# Substitutions in a minibinder against RecU

The target is the Holliday junction resolvase RecU from Shouchella: MRKGHFKSHRPSGQGNRGRAFEEYIDFNNSLYLSNRMAVVTKLPTAMKIVGTQGKKHAAVFDKKSTVDYYGVYAGRPILFDAKSVARTSFPLNMVHAHQVDYLERVEEQGGIAFLLVELREADTTFYLPLGMLRKYLKDARQGGRKSIPIADFEVYAYEVRRGRVPLDYLAVVDKLLERGQVG

The starting design is a 93-residue minibinder: SENVLTAEEINKEFNKIAEELKKAKEKGDLKKMEEILKKFNKVAEKFAKSVEAGKIDPDDENSEDYKVFQAGIDLMIAILIAIAYRDYELIFN

Co-folded model of the target and the binder:
Amino acid sequence: MRKGHFKSHRPSGQGNRGRAFEEYIDFNNSLYLSNRMAVVTKLPTAMKIVGTQGKKHAAVFDKKSTVDYYGVYAGRPILFDAKSVARTSFPLNMVHAHQVDYLERVEEQGGIAFLLVELREADTTFYLPLGMLRKYLKDARQGGRKSIPIADFEVYAYEVRRGRVPLDYLAVVDKLLERGQVG
Amino acid sequence: SENVLTAEEINKEFNKIAEELKKAKEKGDLKKMEEILKKFNKVAEKFAKSVEAGKIDPDDENSEDYKVFQAGIDLMIAILIAIAYRDYELIFN
């Protein structure tokens, strides 16, 4: 079954696929703001550092330190990373210790933390709970799989569907808050 | 030099910013929070120059330099979340 009708869902350029997903998230975040639902913004520090001193400064902060998005929804802080891959599995080496550390700190503060994962070959985006991510990372350190196949996303993660906005990831947040599974 | 600092010197600047943020949050002072973000960005530039100069090495996860780097990231996120909360209240309420 096809997801929504938003025409810019798939970007045209091969070299810009990660940027296209981020641009799509930015567009959806602007709709959340105009609908008076949430304030969710891309983290600005990497851009300021790059604009001042070149790529060495970007490497220090961009590579090691930043989550992609932060905001406030339903009175809670929300932080997430966005990942986009061309395959039907998600390689765990795309997740860095710094990113997990920041997401865990958000949960320690009563906030909402997750990964937003686009599997482009399947044309599907998933809300990946931090608990699921931690389990796969632990299993990988003990000799388990080094990737999460799409079949596991379909069972243990949440497909993000069209709703109040074309990529309504906050609908998943709503479901999890209602169930007492986040926050 | 003034723009190339030790991790300890950077951390002292982060601590000053953290205290300013605490006071700005208590007052709900969005303009002050935005000024605090500008101050943080200047300290972040000093951090980056200090890494470039070899005076700070944030890659050793067991080092004090890494702990200061991590504290800087935590502070940046705290500032941005405070601004987002205040923006949310001003825009939606």
């Amino acid at each position: 079954m096809r997801k929504g009708h938003f025409k810019s869902h798939r970007p045209s350029g091969q070299g810009n696929r990660g940027r296209a997903f981020e641009e799509y998230i930015d567009f959806n975040n602007s709709l959340y703001l105009s609908n008076r639902m949430a304030v969710v913004t891309k983290l600005p520090t990497a851009m300021k550092i790059v604009g001042t001193q070149g790529k060495k400064h970007a490497a220090v902060f961009d590579k090691k330190s930043t989550v992609d998005y932060y905001g406030v929804y339903a009175g809670r802080p929300i932080l997430f990373d966005a990942k986009s891959v061309a395959r039907t599995s998600f390689p765990l080496n795309m997740v860095h210790a710094h990113q997990v550390d920041y997401l865990e700190r958000v949960e320690e503060q009563g906030g909402i933390a997750f990964l937003l994962v686009e599997l482009r070959e399947a044309d599907t985006t998933f809300y990946l709970p931090l608990g699921m991510l931690r389990k796969y990372l632990k299993d990988a350190r003990q000799g388990g799989r080094k990737s999460i196949p799409i079949a596991d996303f379909e069972v243990y993660a949440y497909e993000v569907r069209r709703g109040r906005v074309p990529l309504d990831y906050l609908a998943v947040v709503d479901k999890l808050l209602e169930r007492g599974q986040v926050g | 030099s003034e723009n190339v600092l030790t991790a300890e010197e950077i951390n002292k600047e982060f601590n000053k910013i953290a205290e300013e943020l605490k006071k700005a949050k208590e007052k709900g002072d969005l303009k002050k929070m935005e000024e605090i973000l500008k101050k943080f960005n200047k300290v972040a530039e000093k951090f980056a120059k200090s890494v470039e100069a070899g005076k700070i090495d944030p890659d050793d996860e067991n080092s004090e330099d890494y702990k200061v780097f991590q504290a800087g990231i935590d502070l940046m996120i705290a500032i941005l979340i405070a601004i987002a909360y205040r923006d949310y209240e001003l825009i939606f309420n």

The binder's second helix rests against a target loop carrying His57, Val60 and Phe61. Its third helix runs from that loop past the target's helical Tyr102 and Arg105, across strand residues Tyr70, Val72 and Val39, and on to Leu33 and Arg36.

All structures and binding effects here are computed predictions, not experimental findings. Each design is made from, and compared with, the best so far, called the incumbent.

## Arginine in place of Tyr85

Binder Tyr85, in helix 3, lies against target Val72, Gly75 and Pro77 and hydrogen-bonds to the Gly75 backbone. Is binding gained or reduced with arginine here?

Prediction: Neither; modelled binding is about unchanged, and the incumbent stays. Arginine keeps target Val72 and Pro77 but loses Gly75. The binder shifts, bringing its Ile77 against target Val106 and Gln109, which may offset the loss.

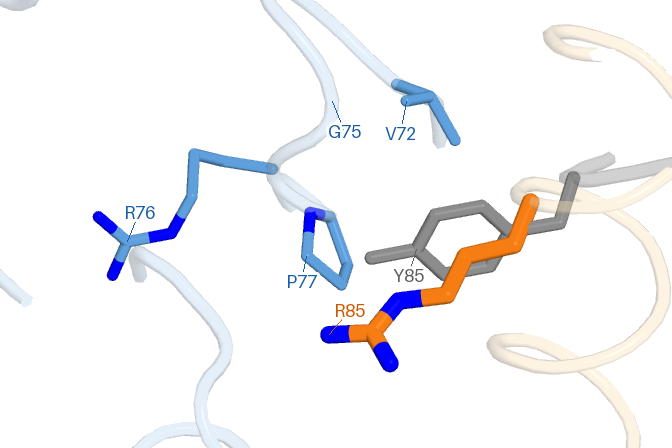
Arginine (orange) in place of binder Tyr85 (gray), with target Val72, Gly75 and Pro77 (blue). Each close-up shows one of several predicted models, with close polar atoms joined by dashes; only those that persist from model to model count as bonds in the text.

## Leucine in place of Glu45

Binder Glu45, in helix 2, has no lasting contact with the target. If it became leucine, would binding suffer?

Prediction: No, it is expected to hold steady, and the incumbent remains. Leucine also finds no stable partner, so its hydrophobic surface probably goes unused.

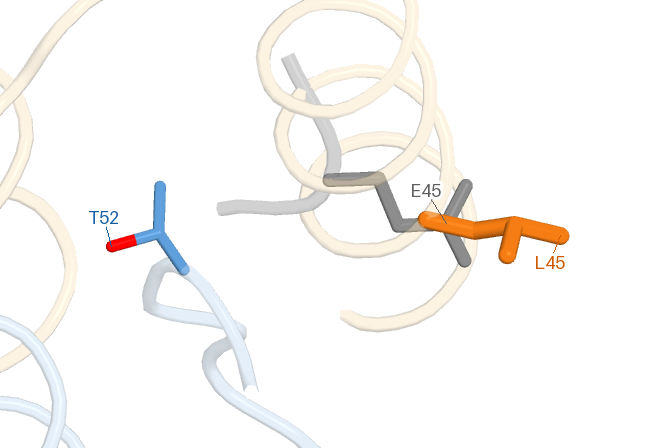
Leucine in place of binder Glu45, with target Thr52.

## Aspartate in place of Glu52

Binder Glu52, in helix 2, grazes target Lys56 and His57. Is the shorter aspartate a gain or a loss for binding, in your view?

Prediction: Seemingly neither; the model makes it a wash, and glutamate stays. Aspartate brushes target Val50 and Lys55, apparently trading one marginal arrangement for another of the same charge.

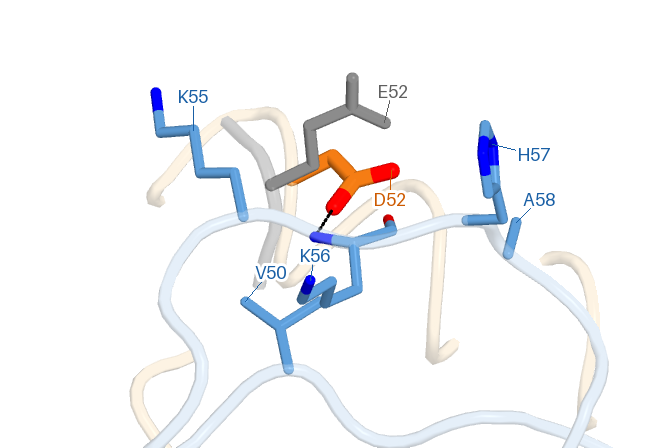
Aspartate in place of binder Glu52, with target Val50, Lys55, Lys56 and His57.

## Glutamate in place of Ala84

Binder Ala84, in helix 3, sits against target Tyr70. Is binding gained or reduced with glutamate?

Prediction: Greatly reduced in the model, so alanine stays. The binder can no longer be placed reliably. A likely reason is that a long, charged side chain finds too little room and too little water against the target's strands.

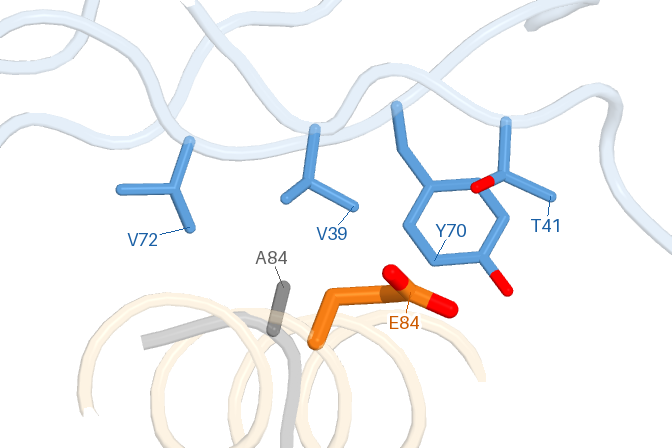
Glutamate in place of binder Ala84, with target Val39, Thr41, Tyr70 and Val72.

## Glycine in place of Phe69, serine in place of Tyr88

In binder helix 3, Phe69 meets target Val60, Phe61 and Ser65, while Tyr88 covers target Val39 and Val72. If both substitutions were made, would binding suffer?

Prediction: Yes, binding is expected to suffer, and the pair is dropped. No dependable binding arrangement emerges. Lost aromatic surface or glycine's tendency to loosen a helix could be responsible, but the effects cannot be separated.

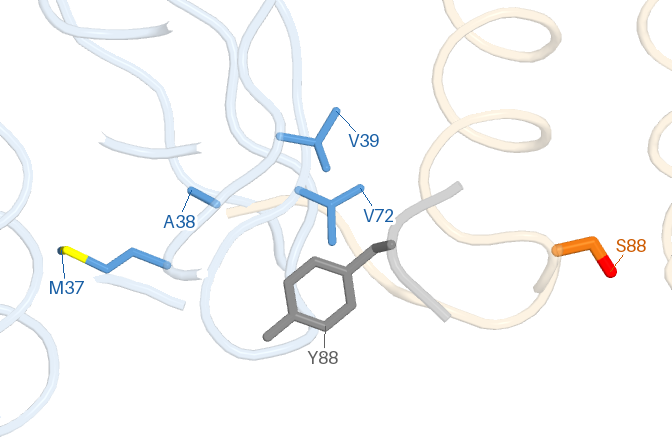
Serine in place of binder Tyr88, overlaid on the incumbent's pose, with target Met37, Ala38, Val39 and Val72.

## Proline in place of Ala48, phenylalanine in place of Ile91

Binder Ala48, in helix 2, touches target His57. Binder Ile91, in helix 3, rests on target Leu33 and hydrogen-bonds through its backbone to Arg36. Would you call this pair a gain or a loss?

Prediction: Seemingly a loss in computed binding, so the incumbent stands. The binder's placement becomes uncertain. Proline may distort helix 2, or the larger ring may fit poorly near target Leu33.

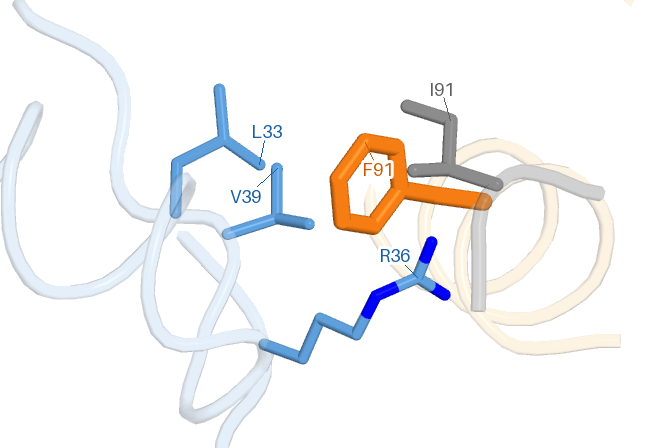
Phenylalanine in place of binder Ile91, with target Leu33, Arg36 and Val39.

## Methionine in place of Glu52

Binder Glu52 still lies at the fringe of target Lys56 and His57. Is binding gained or reduced with uncharged methionine?

Prediction: Neither; predicted binding is much the same, and methionine is not kept. The binder moves, yet the new side chain only skims target Val50 and His57. As with aspartate, the contact seems too light to matter.

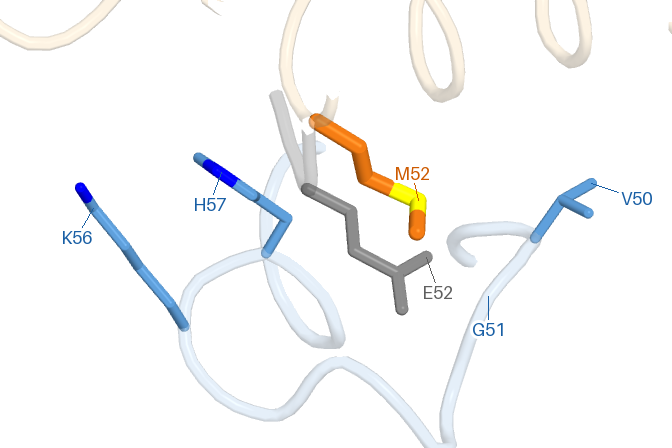
Methionine in place of binder Glu52, with target Val50, Lys56 and His57.

## Threonine in place of both Val51 and Phe69

Binder Val51, in helix 2, has no regular target partner, whereas binder Phe69 leans on target Val60, Phe61 and Ser65. If both became threonine, would binding suffer?

Prediction: No, it would hold steady in the model, and the incumbent stays. Binder Thr51 remains unengaged, Thr69 just reaches target Lys64, and binder Tyr85 loses its packing with target Gly75. The ring at position 69 appears less essential than its contacts suggest.

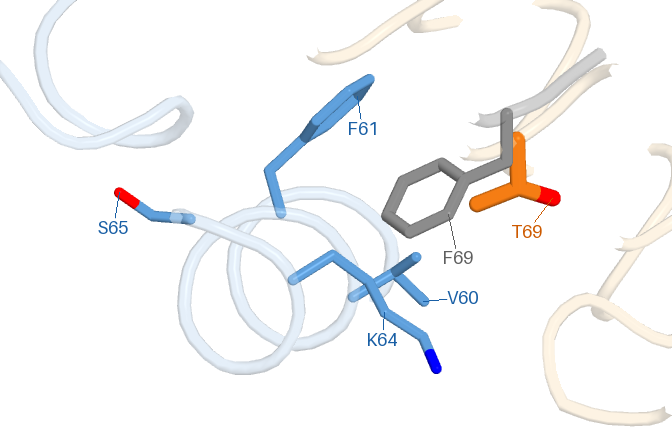
Threonine in place of binder Phe69, with target Val60, Phe61, Lys64 and Ser65.

## Tyrosine in place of Asp74

Binder Asp74, in helix 3, forms a salt bridge with target Arg105. Is tyrosine a gain or a loss, in your view?

Prediction: Seemingly neither; computed binding is about level, so aspartate remains. In a shifted pose, tyrosine lies against target Tyr102 and Arg105 and hydrogen-bonds to the arginine. These contacts plausibly make up for the salt bridge.

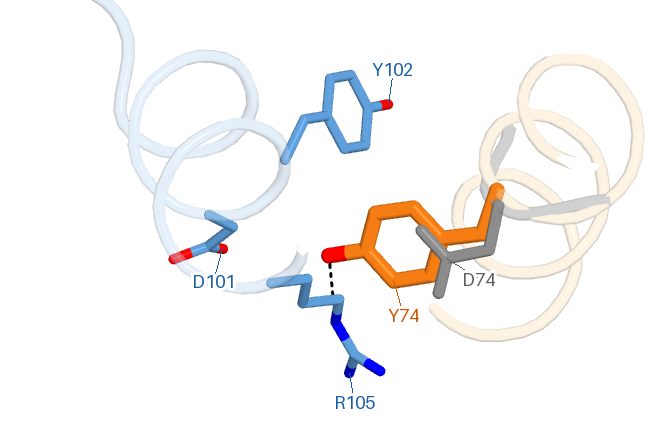
Tyrosine in place of binder Asp74, with target Asp101, Tyr102 and Arg105.

## Serine in place of Ala84

Binder Ala84 presents its methyl group to target Tyr70. Is binding gained or reduced when serine adds a hydroxyl?

Prediction: Neither; it is predicted to be essentially unchanged, and alanine stays. The binder adjusts and serine settles against target Gly71. Being small and neutral probably lets it fit where glutamate does not.

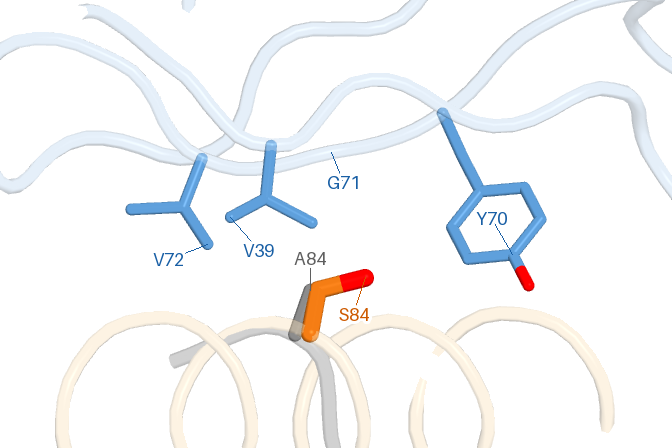
Serine in place of binder Ala84, with target Val39, Tyr70, Gly71 and Val72.

## Tyrosine in place of Ile73, phenylalanine in place of Ala84

In binder helix 3, Ile73 contacts target Phe61, Ser65 and Tyr102, and Ala84 faces target Tyr70. If both became aromatic, would binding suffer?

Prediction: Yes, modelled binding would suffer badly, and neither substitution is kept. The complex has no trustworthy arrangement. Crowding at position 84 would fit the glutamate and serine results, although the new tyrosine may also contribute.

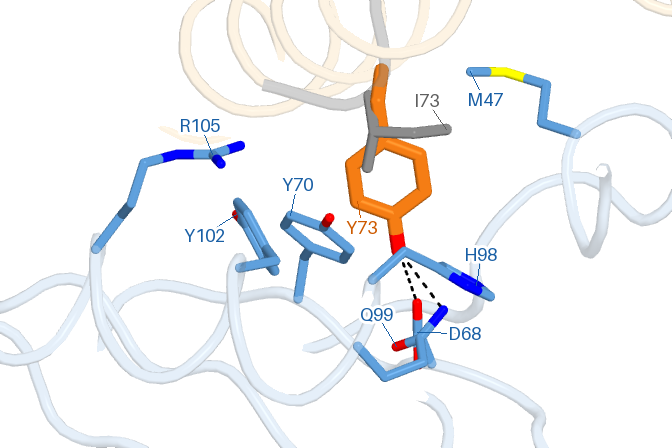
Tyrosine in place of binder Ile73, with target Tyr70, His98, Tyr102 and Arg105.

## Histidine in place of Lys49, alanine in place of Glu61

Binder Lys49, in helix 2, brushes target His57, and Glu61, in a binder loop, makes no persistent target contact. Would you judge this design a gain or a loss?

Prediction: Seemingly a wash for predicted binding, so the incumbent continues. Neither new residue engages the target consistently, which probably explains the lack of effect.

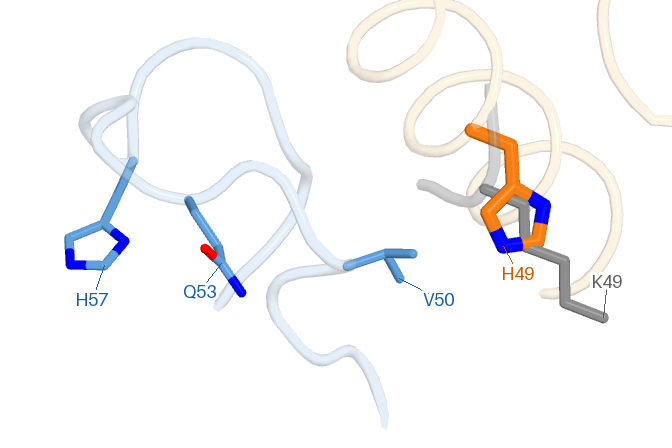
Histidine in place of binder Lys49, with target Val50, Gln53 and His57.

## Glutamate in place of Lys49, histidine in place of Ile83

Binder Lys49 has only its glancing contact with target His57, and binder Ile83, in helix 3, has no settled target partner. Is binding gained or reduced with this pair?

Prediction: Gained, by a large computed margin, and this design becomes the incumbent. Binder Glu49 makes no lasting contact, and His83 only grazes target Tyr70. The pose changes, however: binder Asp74 gains a backbone hydrogen bond with target Gln109, binder Met76 meets target Thr66, and binder Ile77 meets target Arg105. Binder Leu80 and Ile81 come off target Tyr70, and binder Tyr85 loses its packing with target Gly75.

The reseating may be what helps, and reversing the charge at position 49 may suit the target's lysine-rich loop. The direct contacts do not explain so large a gain, and neither substitution can be credited alone.

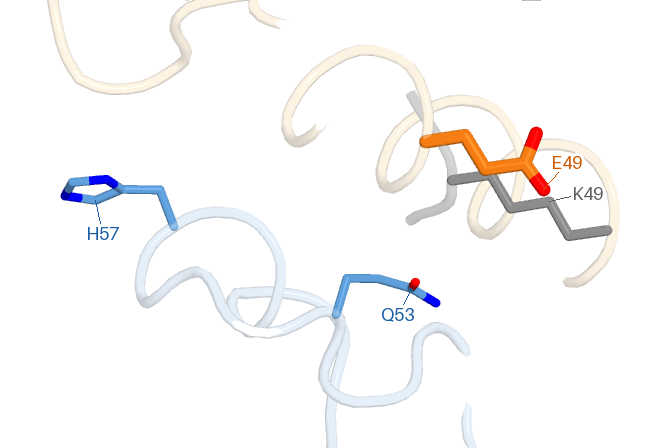
Glutamate in place of binder Lys49, with target Gln53 and His57.

## Histidine in place of Met76

Binder Met76, in helix 3, now lies among target Phe61, Thr66 and Tyr102. If it became histidine, would binding suffer?

Prediction: No, binding is actually expected to improve, and this design takes over as incumbent. Histidine gives up target Phe61, keeps Thr66 and Tyr102, and hydrogen-bonds to Tyr102. Its ring probably suits these hydroxyl-bearing neighbours by offering both packing and a polar partner. Elsewhere, binder Asp59 hydrogen-bonds to target His98 and binder Leu80 returns to target Tyr70, while binder Tyr88 leaves target Val39.

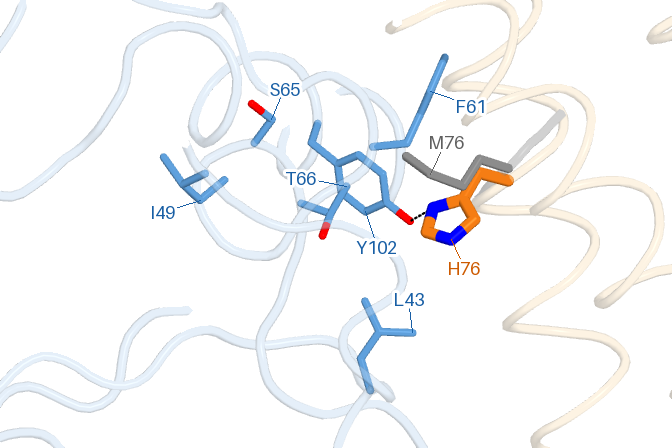
Histidine in place of binder Met76, with target Phe61, Thr66 and Tyr102.

## Leucine in place of Glu45, glutamine in place of Asp74

Binder Glu45 now skims target Ala46 and Met47. Binder Asp74 rests against target Arg105, forms a salt bridge with it, and has a backbone hydrogen bond with Gln109. Is this pair a gain or a loss, in your view?

Prediction: Seemingly a large loss in modelled binding, so both are discarded. Binder Leu45 reaches target Val50 and binder Tyr88 regains target Val39, but Gln74 keeps only the backbone bond. Losing target Arg105 is the likeliest cause, since the tolerated tyrosine at position 74 still engages it. Leucine alone is neutral in the starting design, though it could behave differently in this pose.

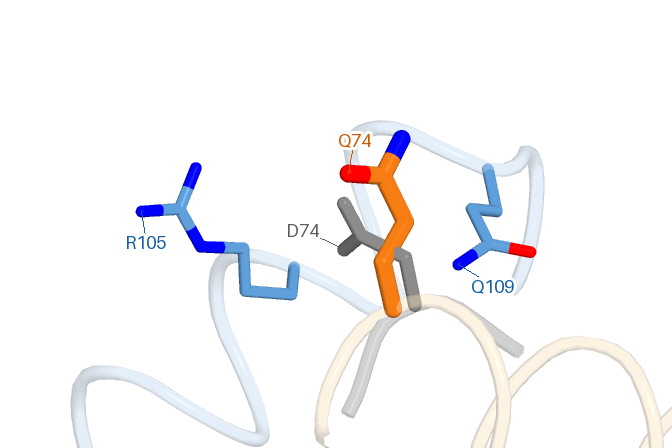
Glutamine in place of binder Asp74, with target Arg105 and Gln109.

## Glutamine in place of Ile73, lysine in place of Asp87

In binder helix 3, Ile73 now contacts target Phe61, Tyr102 and Arg105, while Asp87 only just reaches target Val39 and Thr41. Is binding gained or reduced with these substitutions?

Prediction: Gained, according to the model, and this design becomes the incumbent. Binder Gln73 keeps target Tyr102 and Arg105 but not Phe61. Binder Lys87 lies along target Val39 and hydrogen-bonds to Thr41, and binder His83 now both presses against and hydrogen-bonds to target Tyr70. Lysine's longer reach may secure this end of the helix, though its share cannot be separated from glutamine's.

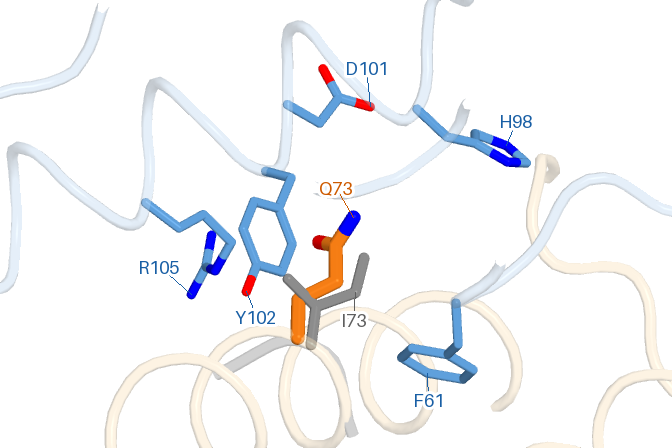
Glutamine in place of binder Ile73, with target Phe61, His98, Tyr102 and Arg105.

## The resulting design and what RecU favors

The best design overall is: SENVLTAEEINKEFNKIAEELKKAKEKGDLKKMEEILKKFNKVAEKFAESVEAGKIDPDDENSEDYKVFQAGQDLHIAILIAHAYRKYELIFN

It carries Glu49, Gln73, His76, His83 and Lys87. It is predicted to bind far better than the start, with a confidently modelled interface.

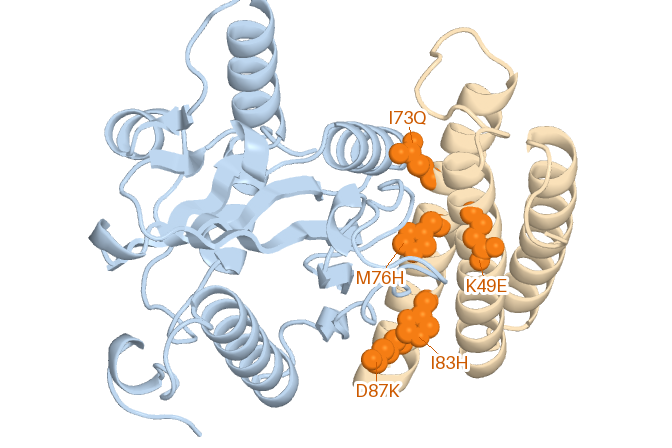
The final complex, with the target pale blue, the binder pale orange and the side chains that differ from the start as orange spheres.

The predictions favor an interface carried mainly by binder helix 3, with hydrophobic Ile77, Leu80, Ile81, Tyr85, Tyr88, Ile91 and Phe92 stretching from target Tyr102 across the strands to Leu33. Binder Phe14, Phe40, Ala44 and Phe47 add a cradle for target Phe61.

Along that surface, they favor polar side chains that both pack and hydrogen-bond: binder His76 at target Tyr102 and, each introduced only within a pair, binder His83 at target Tyr70 and binder Lys87 at target Thr41. Their companions, binder Glu49 and Gln73, may share the credit. Binder position 74 appears to need a partner for target Arg105, such as aspartate or tyrosine, and position 84 a small, neutral residue.

The predictions argue against charge or bulk at position 84 and, less certainly, against proline or glycine within the contacting helices. Lone substitutions at the binder's peripheral positions 45 and 52 bring no predicted benefit.